Biochemist: The target is a transcription regulator from Lactobacillaceae: MKTFFFVIDNQLLKIDSGSVWNNLESELKKQLIKYDTLIINDYQQIEYNLKKKVVSDNLKDCVVVSVGNSSFFLNVLAKLRKISLSEIPVAFILINEKTTFSTKIGVSTNPLIALKQILNTVSPTLYNLGSVHNMLTSDEQIFTDELVIGFNAYVTSIVKNSKLYSLFVQYHLPLLADFCAMTEAFINQEAFSVTTRLSEKYNFFKNAFSIRVKNLSLLPEGNSSKINNLQLEVITNLNPFSYWVIFLARKLNIFANFPFISIYSQKQIHLVINSLEFSQIDNKQLINKFYDAQLKSFSYPFWIDTDSVSITEKTNSKK

The starting minibinder is: SDKPLTRRQKRLADAAHEAAIRGASDEEIQRRLQVARDAGVSESFLRYVAGYIAGYLERQRRLSS

Predicted starting complex, target first:
Amino acid sequence: MKTFFFVIDNQLLKIDSGSVWNNLESELKKQLIKYDTLIINDYQQIEYNLKKKVVSDNLKDCVVVSVGNSSFFLNVLAKLRKISLSEIPVAFILINEKTTFSTKIGVSTNPLIALKQILNTVSPTLYNLGSVHNMLTSDEQIFTDELVIGFNAYVTSIVKNSKLYSLFVQYHLPLLADFCAMTEAFINQEAFSVTTRLSEKYNFFKNAFSIRVKNLSLLPEGNSSKINNLQLEVITNLNPFSYWVIFLARKLNIFANFPFISIYSQKQIHLVINSLEFSQIDNKQLINKFYDAQLKSFSYPFWIDTDSVSITEKTNSKK
Amino acid sequence: SDKPLTRRQKRLADAAHEAAIRGASDEEIQRRLQVARDAGVSESFLRYVAGYIAGYLERQRRLSS
Repeated sequence: MKTFFFVIDNQLLKIDSGSVWNNLESELKKQLIKYDTLIINDYQQIEYNLKKKVVSDNLKDCVVVSVGNSSFFLNVLAKLRKISLSEIPVAFILINEKTTFSTKIGVSTNPLIALKQILNTVSPTLYNLGSVHNMLTSDEQIFTDELVIGFNAYVTSIVKNSKLYSLFVQYHLPLLADFCAMTEAFINQEAFSVTTRLSEKYNFFKNAFSIRVKNLSLLPEGNSSKINNLQLEVITNLNPFSYWVIFLARKLNIFANFPFISIYSQKQIHLVINSLEFSQIDNKQLINKFYDAQLKSFSYPFWIDTDSVSITEKTNSKK
Repeated sequence: SDKPLTRRQKRLADAAHEAAIRGASDEEIQRRLQVARDAGVSESFLRYVAGYIAGYLERQRRLSS
């Protein structure tokens, strides 16, 4: 039987007065589950404490379970991948959070039910994830859905953070709110230069407005998981009117080819941006930053029951 | 530190990196970083930019040797 190693974000536990973990621990003891815990007060402690555990060989035949938010889970996974040569199965329990990834794979938003999904698992499931490897620092960031740079990231930031946007939505003017958000983003986003390397070929985009790198398929089955699971989208030479047309077309599920959008499917992408651009990973805002990064698709074993939801059906459905 | 840079702040900080790419002196790079500081770019952000520029320059020295 697997031994469970819980890595717990103490900041989130303090908000809930620790009651969520107490309930989870009671269930673990009730079922006589072998487990160990690691309480994290500072994200920098994750690497040190995981490395200590790996050296002691305590993670052999283990499942690492994060308890916290999705950002915490992906940080734990990145550090675990850095430290361990073996692919130790992972799982997560989200506290007061629901993500696109957790919904697609069928993880419950109720922590006790999520724990039961993990404990009832008999074999790991491989999922495809994306990796952003910084070429200067060798740091890795993991994404489940997408990396977005430029205009689209600004629009998302305004939607999340603007009081004016919220006010328009409160008065039932959602299209006006979206138009104002797009106009504000366009004022703040200048065209930027991008260099990409795809299959040893360099591509230069002098007037890029938005870049998106999507993780195409969660399951490594089929041809997309073998070779080309990252989709690079570069939007160039866009004016506010043309972008609004694309937005409406996509909202109405009208699929068309546009001459100002370049789309590539690759297993790995080298991305270089020498200007400070606003960006977003999996709907988490990042500060303005430069990019000199290798993006890769990889598969990793998850210890979560997925038999209740067809990934292929969820991946192919339009919602 | 969670806010995007303003358009002006971004342009001023980018000017420091562009100067490094052009092979400008360390004095010019520092002057451009100071202009960005005066425009309200945080010290933690300026450390990030300076570190990135230093990494770029180190790599250029290695390639030229």

All structures and binding effects here are computed, not measured.

The first mutant combines P4E and L5Y in a binder loop. Pro4 rests against the target's Tyr154 and Phe278, while Leu5 touches target Asn288 and hydrogen-bonds to it through its own backbone. Is predicted binding weaker or stronger?

Structural biologist: Much weaker. No reliable bound arrangement emerges, so neither mutation can be singled out. The starting design stays.

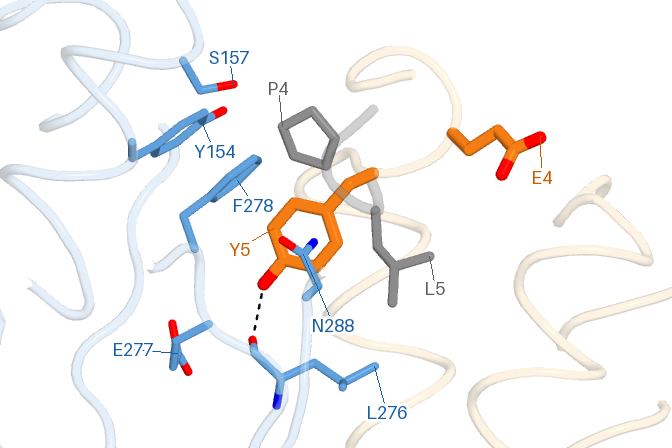
P4E and L5Y near target Tyr154, Phe278 and Asn288, with old side chains gray, new ones orange and target residues blue. Only one of the repeated predictions is pictured each time, with dashes for its possible hydrogen bonds; the discussion ignores those that don't recur across predictions.

Biochemist: Y52D replaces a helix 3 tyrosine lying against target Leu136 and Phe290. Which is predicted to bind more tightly, this mutant or the starting design?

Structural biologist: The starting design, by far. The mutant cannot be placed with confidence. A short, charged aspartate probably covers that hydrophobic patch poorly.

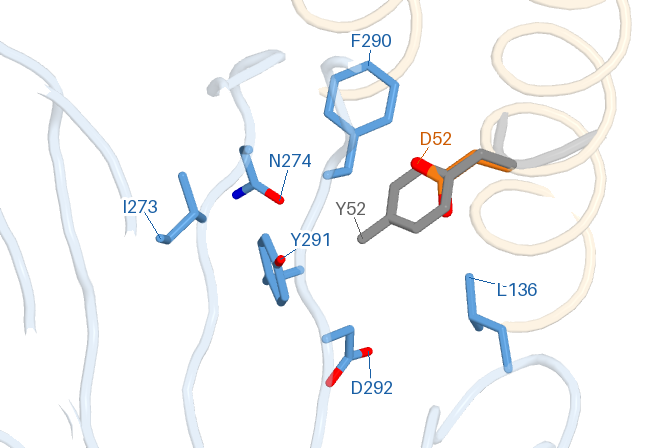
Y52D laid onto the earlier design's pose, near target Leu136 and Phe290.

Biochemist: In helix 1, Ala13 grazes target Leu276 and Ile21 contacts target Asn274. Is A13I with I21M worth pursuing?

Structural biologist: No, predicted binding is far worse. Larger or longer side chains might crowd the interface, but without a dependable pose that is a guess.

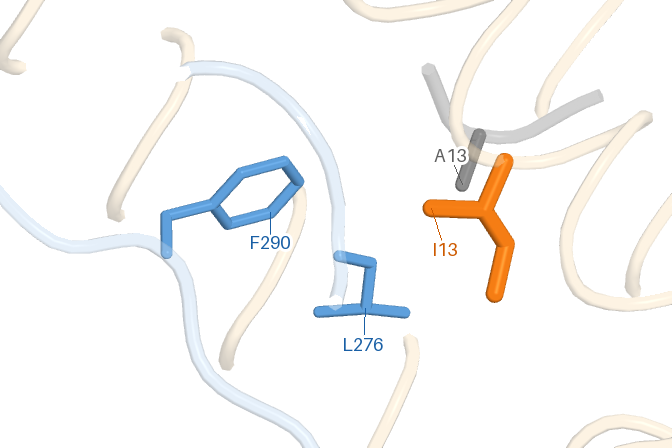
A13I near target Leu276 and Phe290.

Biochemist: Binder Leu5 meets target Asn288, while Asp14 in helix 1 touches target Ser275 and hydrogen-bonds to the Leu276 backbone. Would L5V with D14E make binding worse or better?

Structural biologist: Neither, in the prediction, so they are not kept. Val5 still touches Asn288 but loses the hydrogen bond. Glu14 keeps its bond and adds contact with Leu276, but approaches the target's negative Glu277. Gains and losses may cancel.

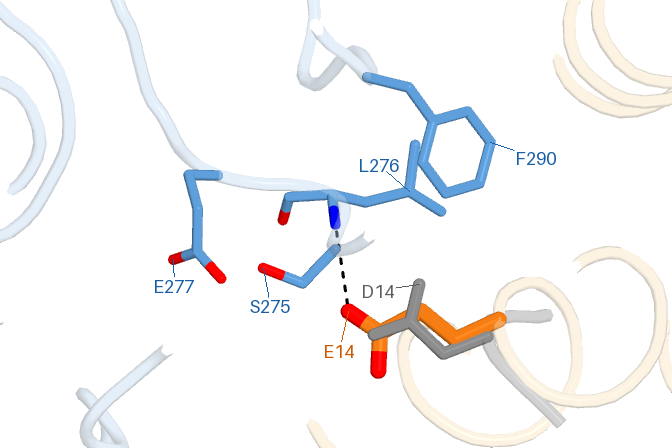
D14E near target Ser275, Leu276 and Glu277.

Biochemist: Binder Ile21 contacts target Asn274. Tyr48, in helix 3, lies against target Lys289 and Phe290, hydrogen-bonding to the latter's backbone. Weaker or stronger with I21V and Y48L?

Structural biologist: Predicted to be much weaker, with no trustworthy pose. Leucine lacks tyrosine's ring and hydroxyl, which may matter, though shortening Ile21 could contribute too.

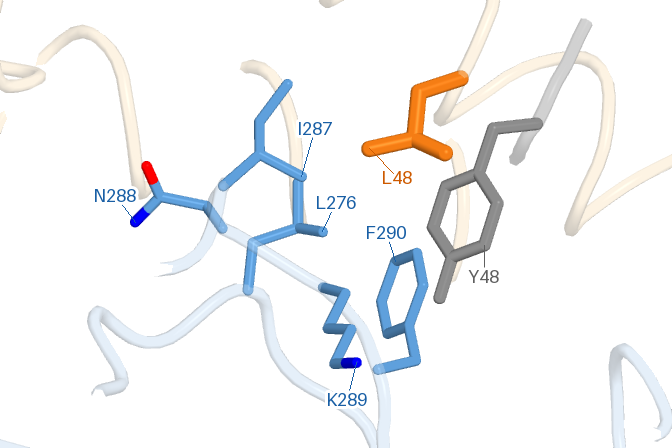
Y48L near target Leu276, Lys289 and Phe290.

Biochemist: F45K replaces a helix 3 phenylalanine nestled against target Leu276, Ile287 and Asn288. Which should bind more tightly, the mutant or the starting design?

Structural biologist: The mutant is predicted to, and becomes the best design so far. Lys45 hydrogen-bonds to the backbones of Ile287 and Asn288, while binder Tyr48 picks up contact with Leu276. Backbone carbonyls there probably suit an amine better than a ring.

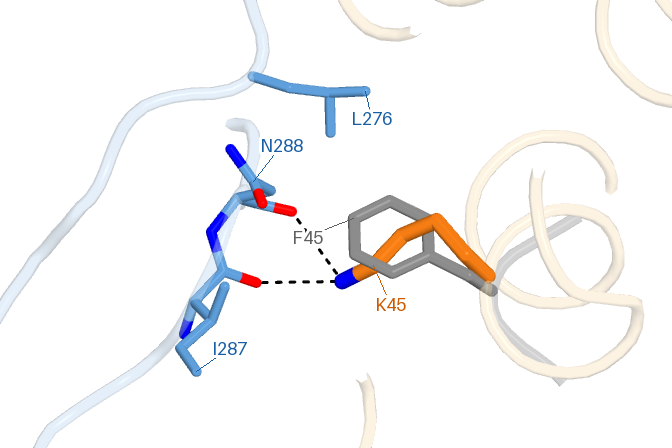
F45K near target Leu276, Ile287 and Asn288.

Biochemist: With Lys45 carried forward, binder Tyr48 touches target Leu276, Lys289 and Phe290 and retains its hydrogen bond. Is Y48K worth pursuing?

Structural biologist: No, it is expected to bind far worse, and its placement is uncertain. Both mutants lacking this tyrosine fare badly, suggesting its broad ring and hydroxyl are hard to replace.

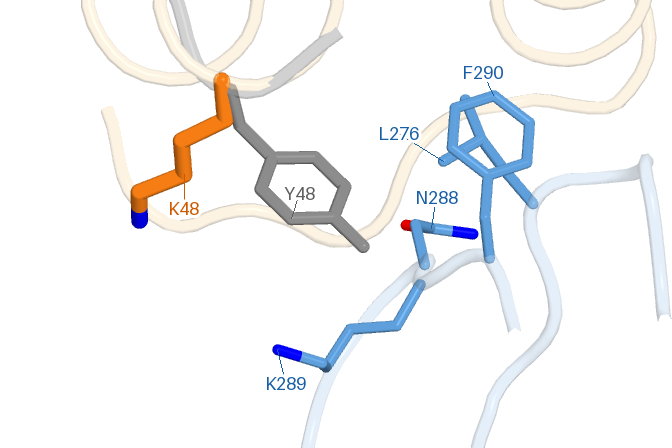
Y48K laid onto the earlier design's pose, near target Leu276, Lys289 and Phe290.

Biochemist: Lys10 in helix 1 leans on target Leu276 and forms a salt bridge with Glu277. Would K10M make binding worse or better?

Structural biologist: Far worse, as modelled. Met10 touches target Leu276, Glu277, Phe278 and Asn288, but has no charge. Binder Arg7 switches its salt bridge from target Glu190 to Glu277, and Lys45 loses its bond to target Ile287. Extra packing apparently cannot replace the charge pairing.

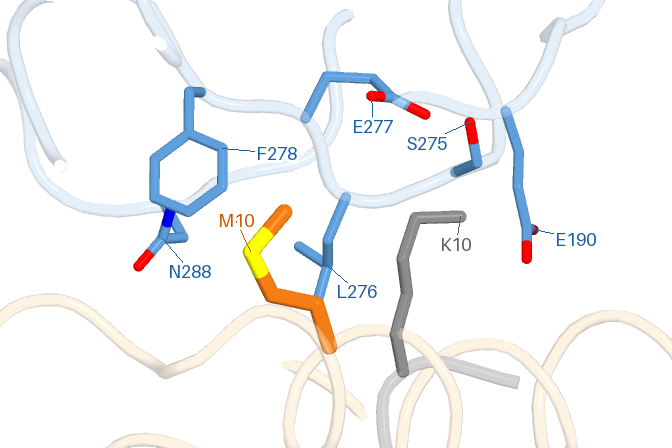
K10M near target Glu190, Leu276, Glu277 and Phe278.

Biochemist: Binder Asp14 touches target Ser275 and bonds to the Leu276 backbone. Weaker or stronger with D14T?

Structural biologist: Weaker, by prediction. Thr14 keeps both interactions, so local contacts don't explain it. Binder Lys45 loses its bond to target Ile287, which may contribute.

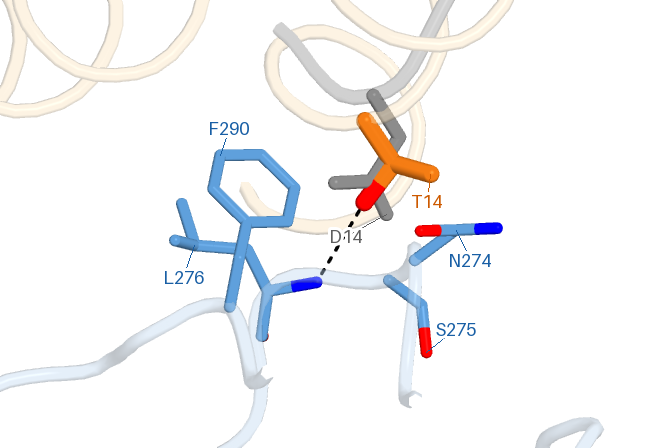
D14T near target Ser275 and Leu276.

Biochemist: K3F changes a loop lysine that only brushes target Asn288. Which is predicted to hold more tightly, this mutant or the best design so far?

Structural biologist: The best design so far, by a wide margin. Phe3 hardly reaches the target either. Its loop neighbours gain contacts, but binder Lys45 loses its bonds to target Ile287 and Asn288, a possible cause.

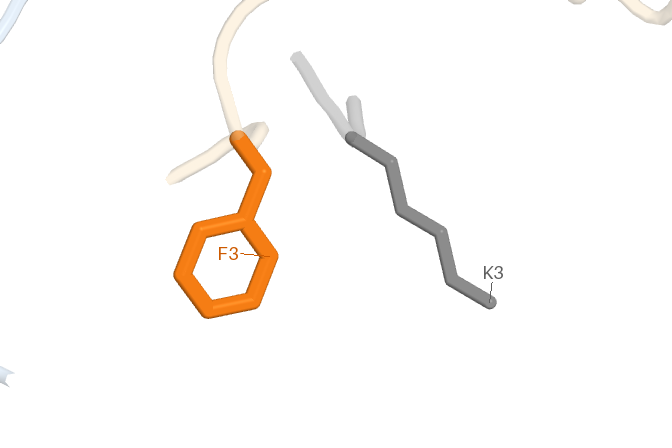
K3F, with no target residue close enough to be drawn.

Biochemist: In the best design so far, Pro4 sits against target Phe278 and Ile287. Is P4R worth pursuing?

Structural biologist: No, computed binding is far worse, with no convincing complex. Proline's rigid, nonpolar ring may shape this loop, which would also fit the earlier mutant containing P4E.

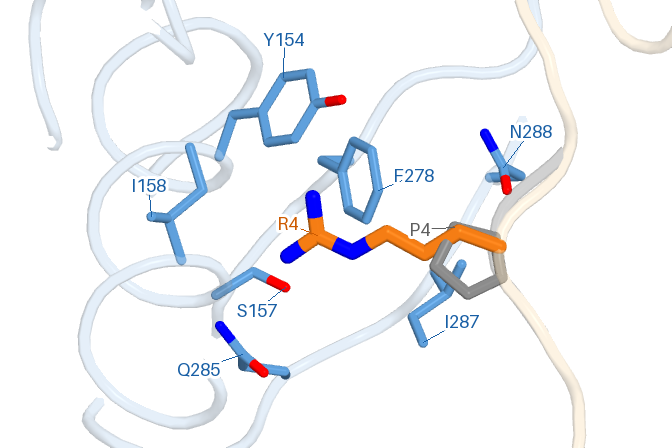
P4R laid onto the earlier design's pose, near target Tyr154, Phe278 and Ile287.

Biochemist: Binder Lys3 skims target Asn288. Binder Tyr52 covers target Leu136 and Phe290, and now hydrogen-bonds to the Asp292 backbone. Would K3Y with Y52F be worse or better?

Structural biologist: Far worse in predicted binding. Tyr3 reaches target Asn161 and hydrogen-bonds to Glu184. Phe52 keeps the hydrophobic contacts without the Asp292 bond, and binder Lys45 loses its bond to target Ile287. Either mutation could be responsible.

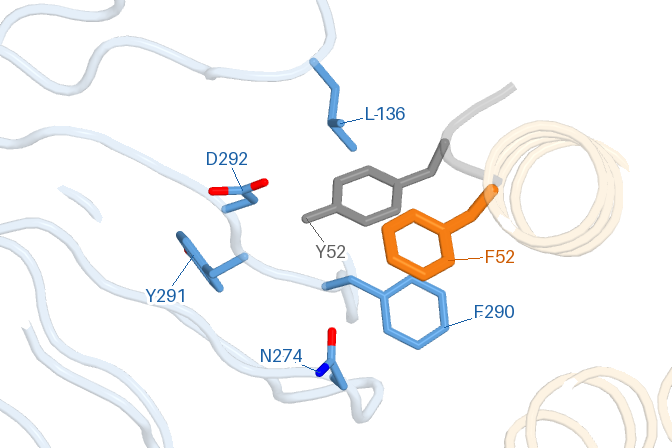
Y52F near target Leu136, Phe290 and Asp292.

Biochemist: His17 in helix 1 contacts target Asn274 and Phe290, hydrogen-bonding to the Asn274 backbone. Weaker or stronger with H17F?

Structural biologist: Stronger, the prediction says, so H17F joins F45K. Phe17 touches the same residues without the hydrogen bond. A nonpolar side chain probably suits the spot beside Phe290 better.

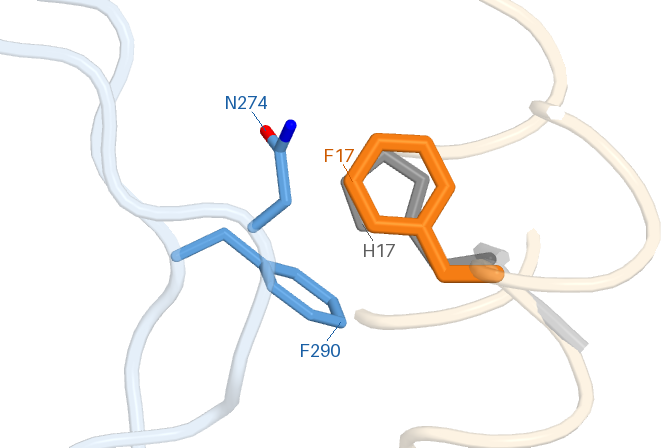
H17F near target Asn274 and Phe290.

Biochemist: Next come Y52W and G55D in helix 3. Tyr52 meets target Leu136, Phe290 and the Asp292 backbone, while Gly55 scarcely reaches Leu136. Which binds more tightly in the prediction, this mutant or the best design so far?

Structural biologist: The mutant, so both mutations are carried forward. Trp52 gives up the hydrogen bond but spans target Leu136, Phe290, Tyr291 and Asp292, and Asp55 rests on Leu136. Broader coverage may explain the gain, though neither mutation can be credited alone.

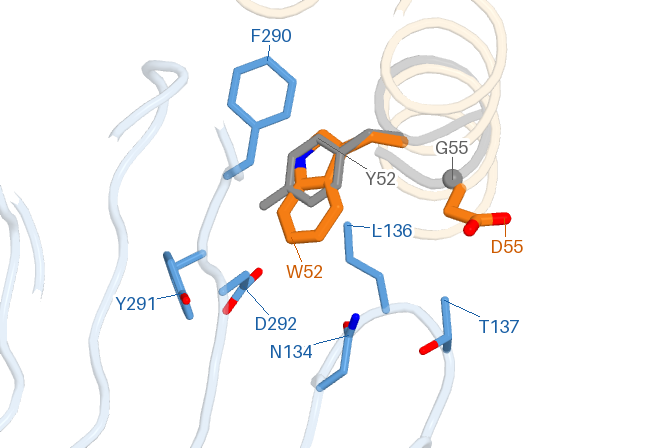
Y52W and G55D near target Leu136, Phe290, Tyr291 and Asp292.

Biochemist: Arg7 in helix 1 hydrogen-bonds to the target's Ile187 backbone and forms a salt bridge with Glu190. Is R7K worth pursuing?

Structural biologist: Not for binding, which is predicted to be about unchanged, so arginine stays. Lys7 keeps the hydrogen bond and touches target Asn188 and Glu190 without the salt bridge. Perhaps binder Arg11's pairing with Glu190 suffices.

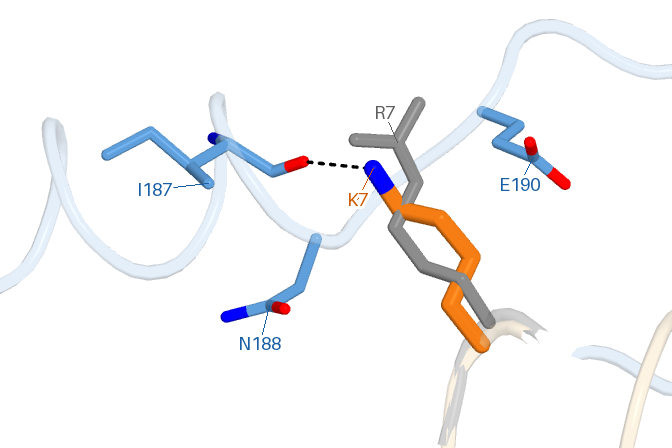
R7K near target Ile187, Asn188 and Glu190.

Biochemist: Binder Phe17 lies against target Asn274 and Phe290. Would F17L make binding worse or better?

Structural biologist: Neither, as computed, and phenylalanine stays. Leu17 makes the same contacts, suggesting that hydrophobic bulk matters here more than aromaticity.

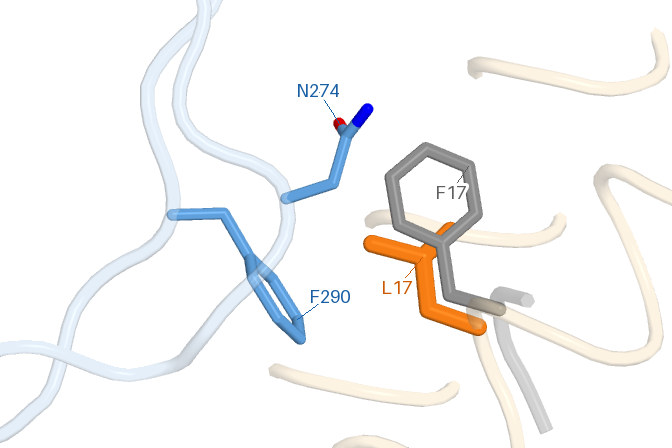
F17L near target Asn274 and Phe290.

Biochemist: Now F17L, at that same site, comes with R59K. Arg59 in helix 3 touches target Leu136 and pairs with Asp292. Weaker or stronger?

Structural biologist: Neither; predicted binding is similar, and the pair is not kept. Leu17 again meets target Asn274 and Phe290, and Lys59 preserves the contact and salt bridge, so either positive side chain seems to serve.

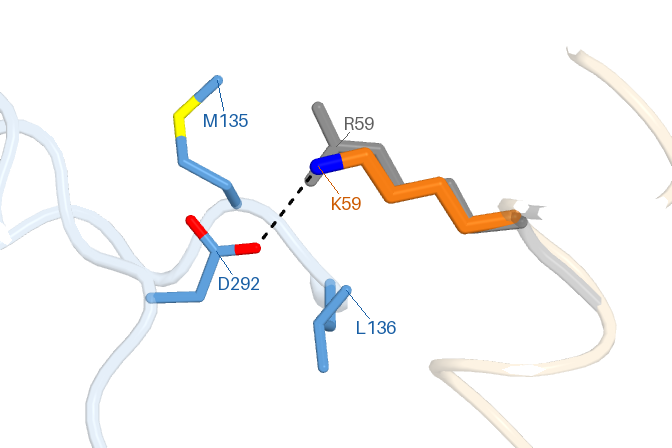
R59K near target Met135, Leu136 and Asp292.

Biochemist: Which design is best overall?

Structural biologist: The one carrying H17F, F45K, Y52W and G55D, predicted to bind far better than the start: SDKPLTRRQKRLADAAFEAAIRGASDEEIQRRLQVARDAGVSESKLRYVAGWIADYLERQRRLSS

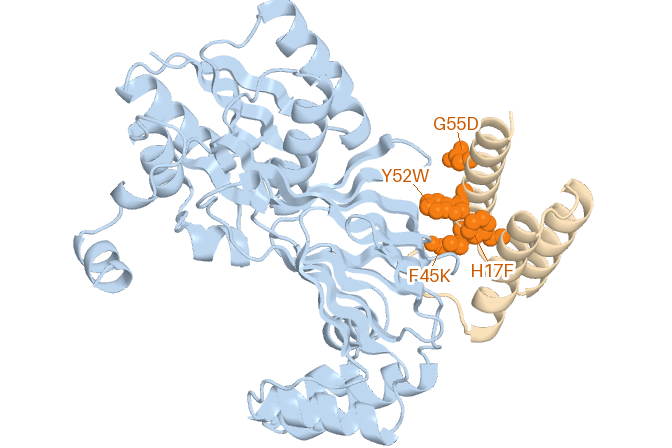
The final complex, with the target pale blue, the binder pale orange and side chains that differ from the start as orange spheres.

Biochemist: What does this target want from a binder?

Structural biologist: The predictions favor hydrophobic cover over the target's Leu136, Leu276 and Phe290. On the binder, that means phenylalanine or leucine at 17, tyrosine at 48 beside Val49, and tryptophan at 52 together with aspartate at 55.

Around that patch they favor polar partners: binder Lys45 for the target's Ile287 and Asn288 backbones, Asp14 for its Leu276 backbone, and Lys10 for its Glu277. Arginine or lysine serves at binder positions 7 and 59, near target Glu190 and Asp292 respectively.

They disfavor lysine at 48, aspartate at 52, methionine at 10 and threonine at 14. In the binder's loop, every mutant that replaces Pro4 or puts an aromatic residue at 3 is predicted to bind far worse, even where new contacts appear.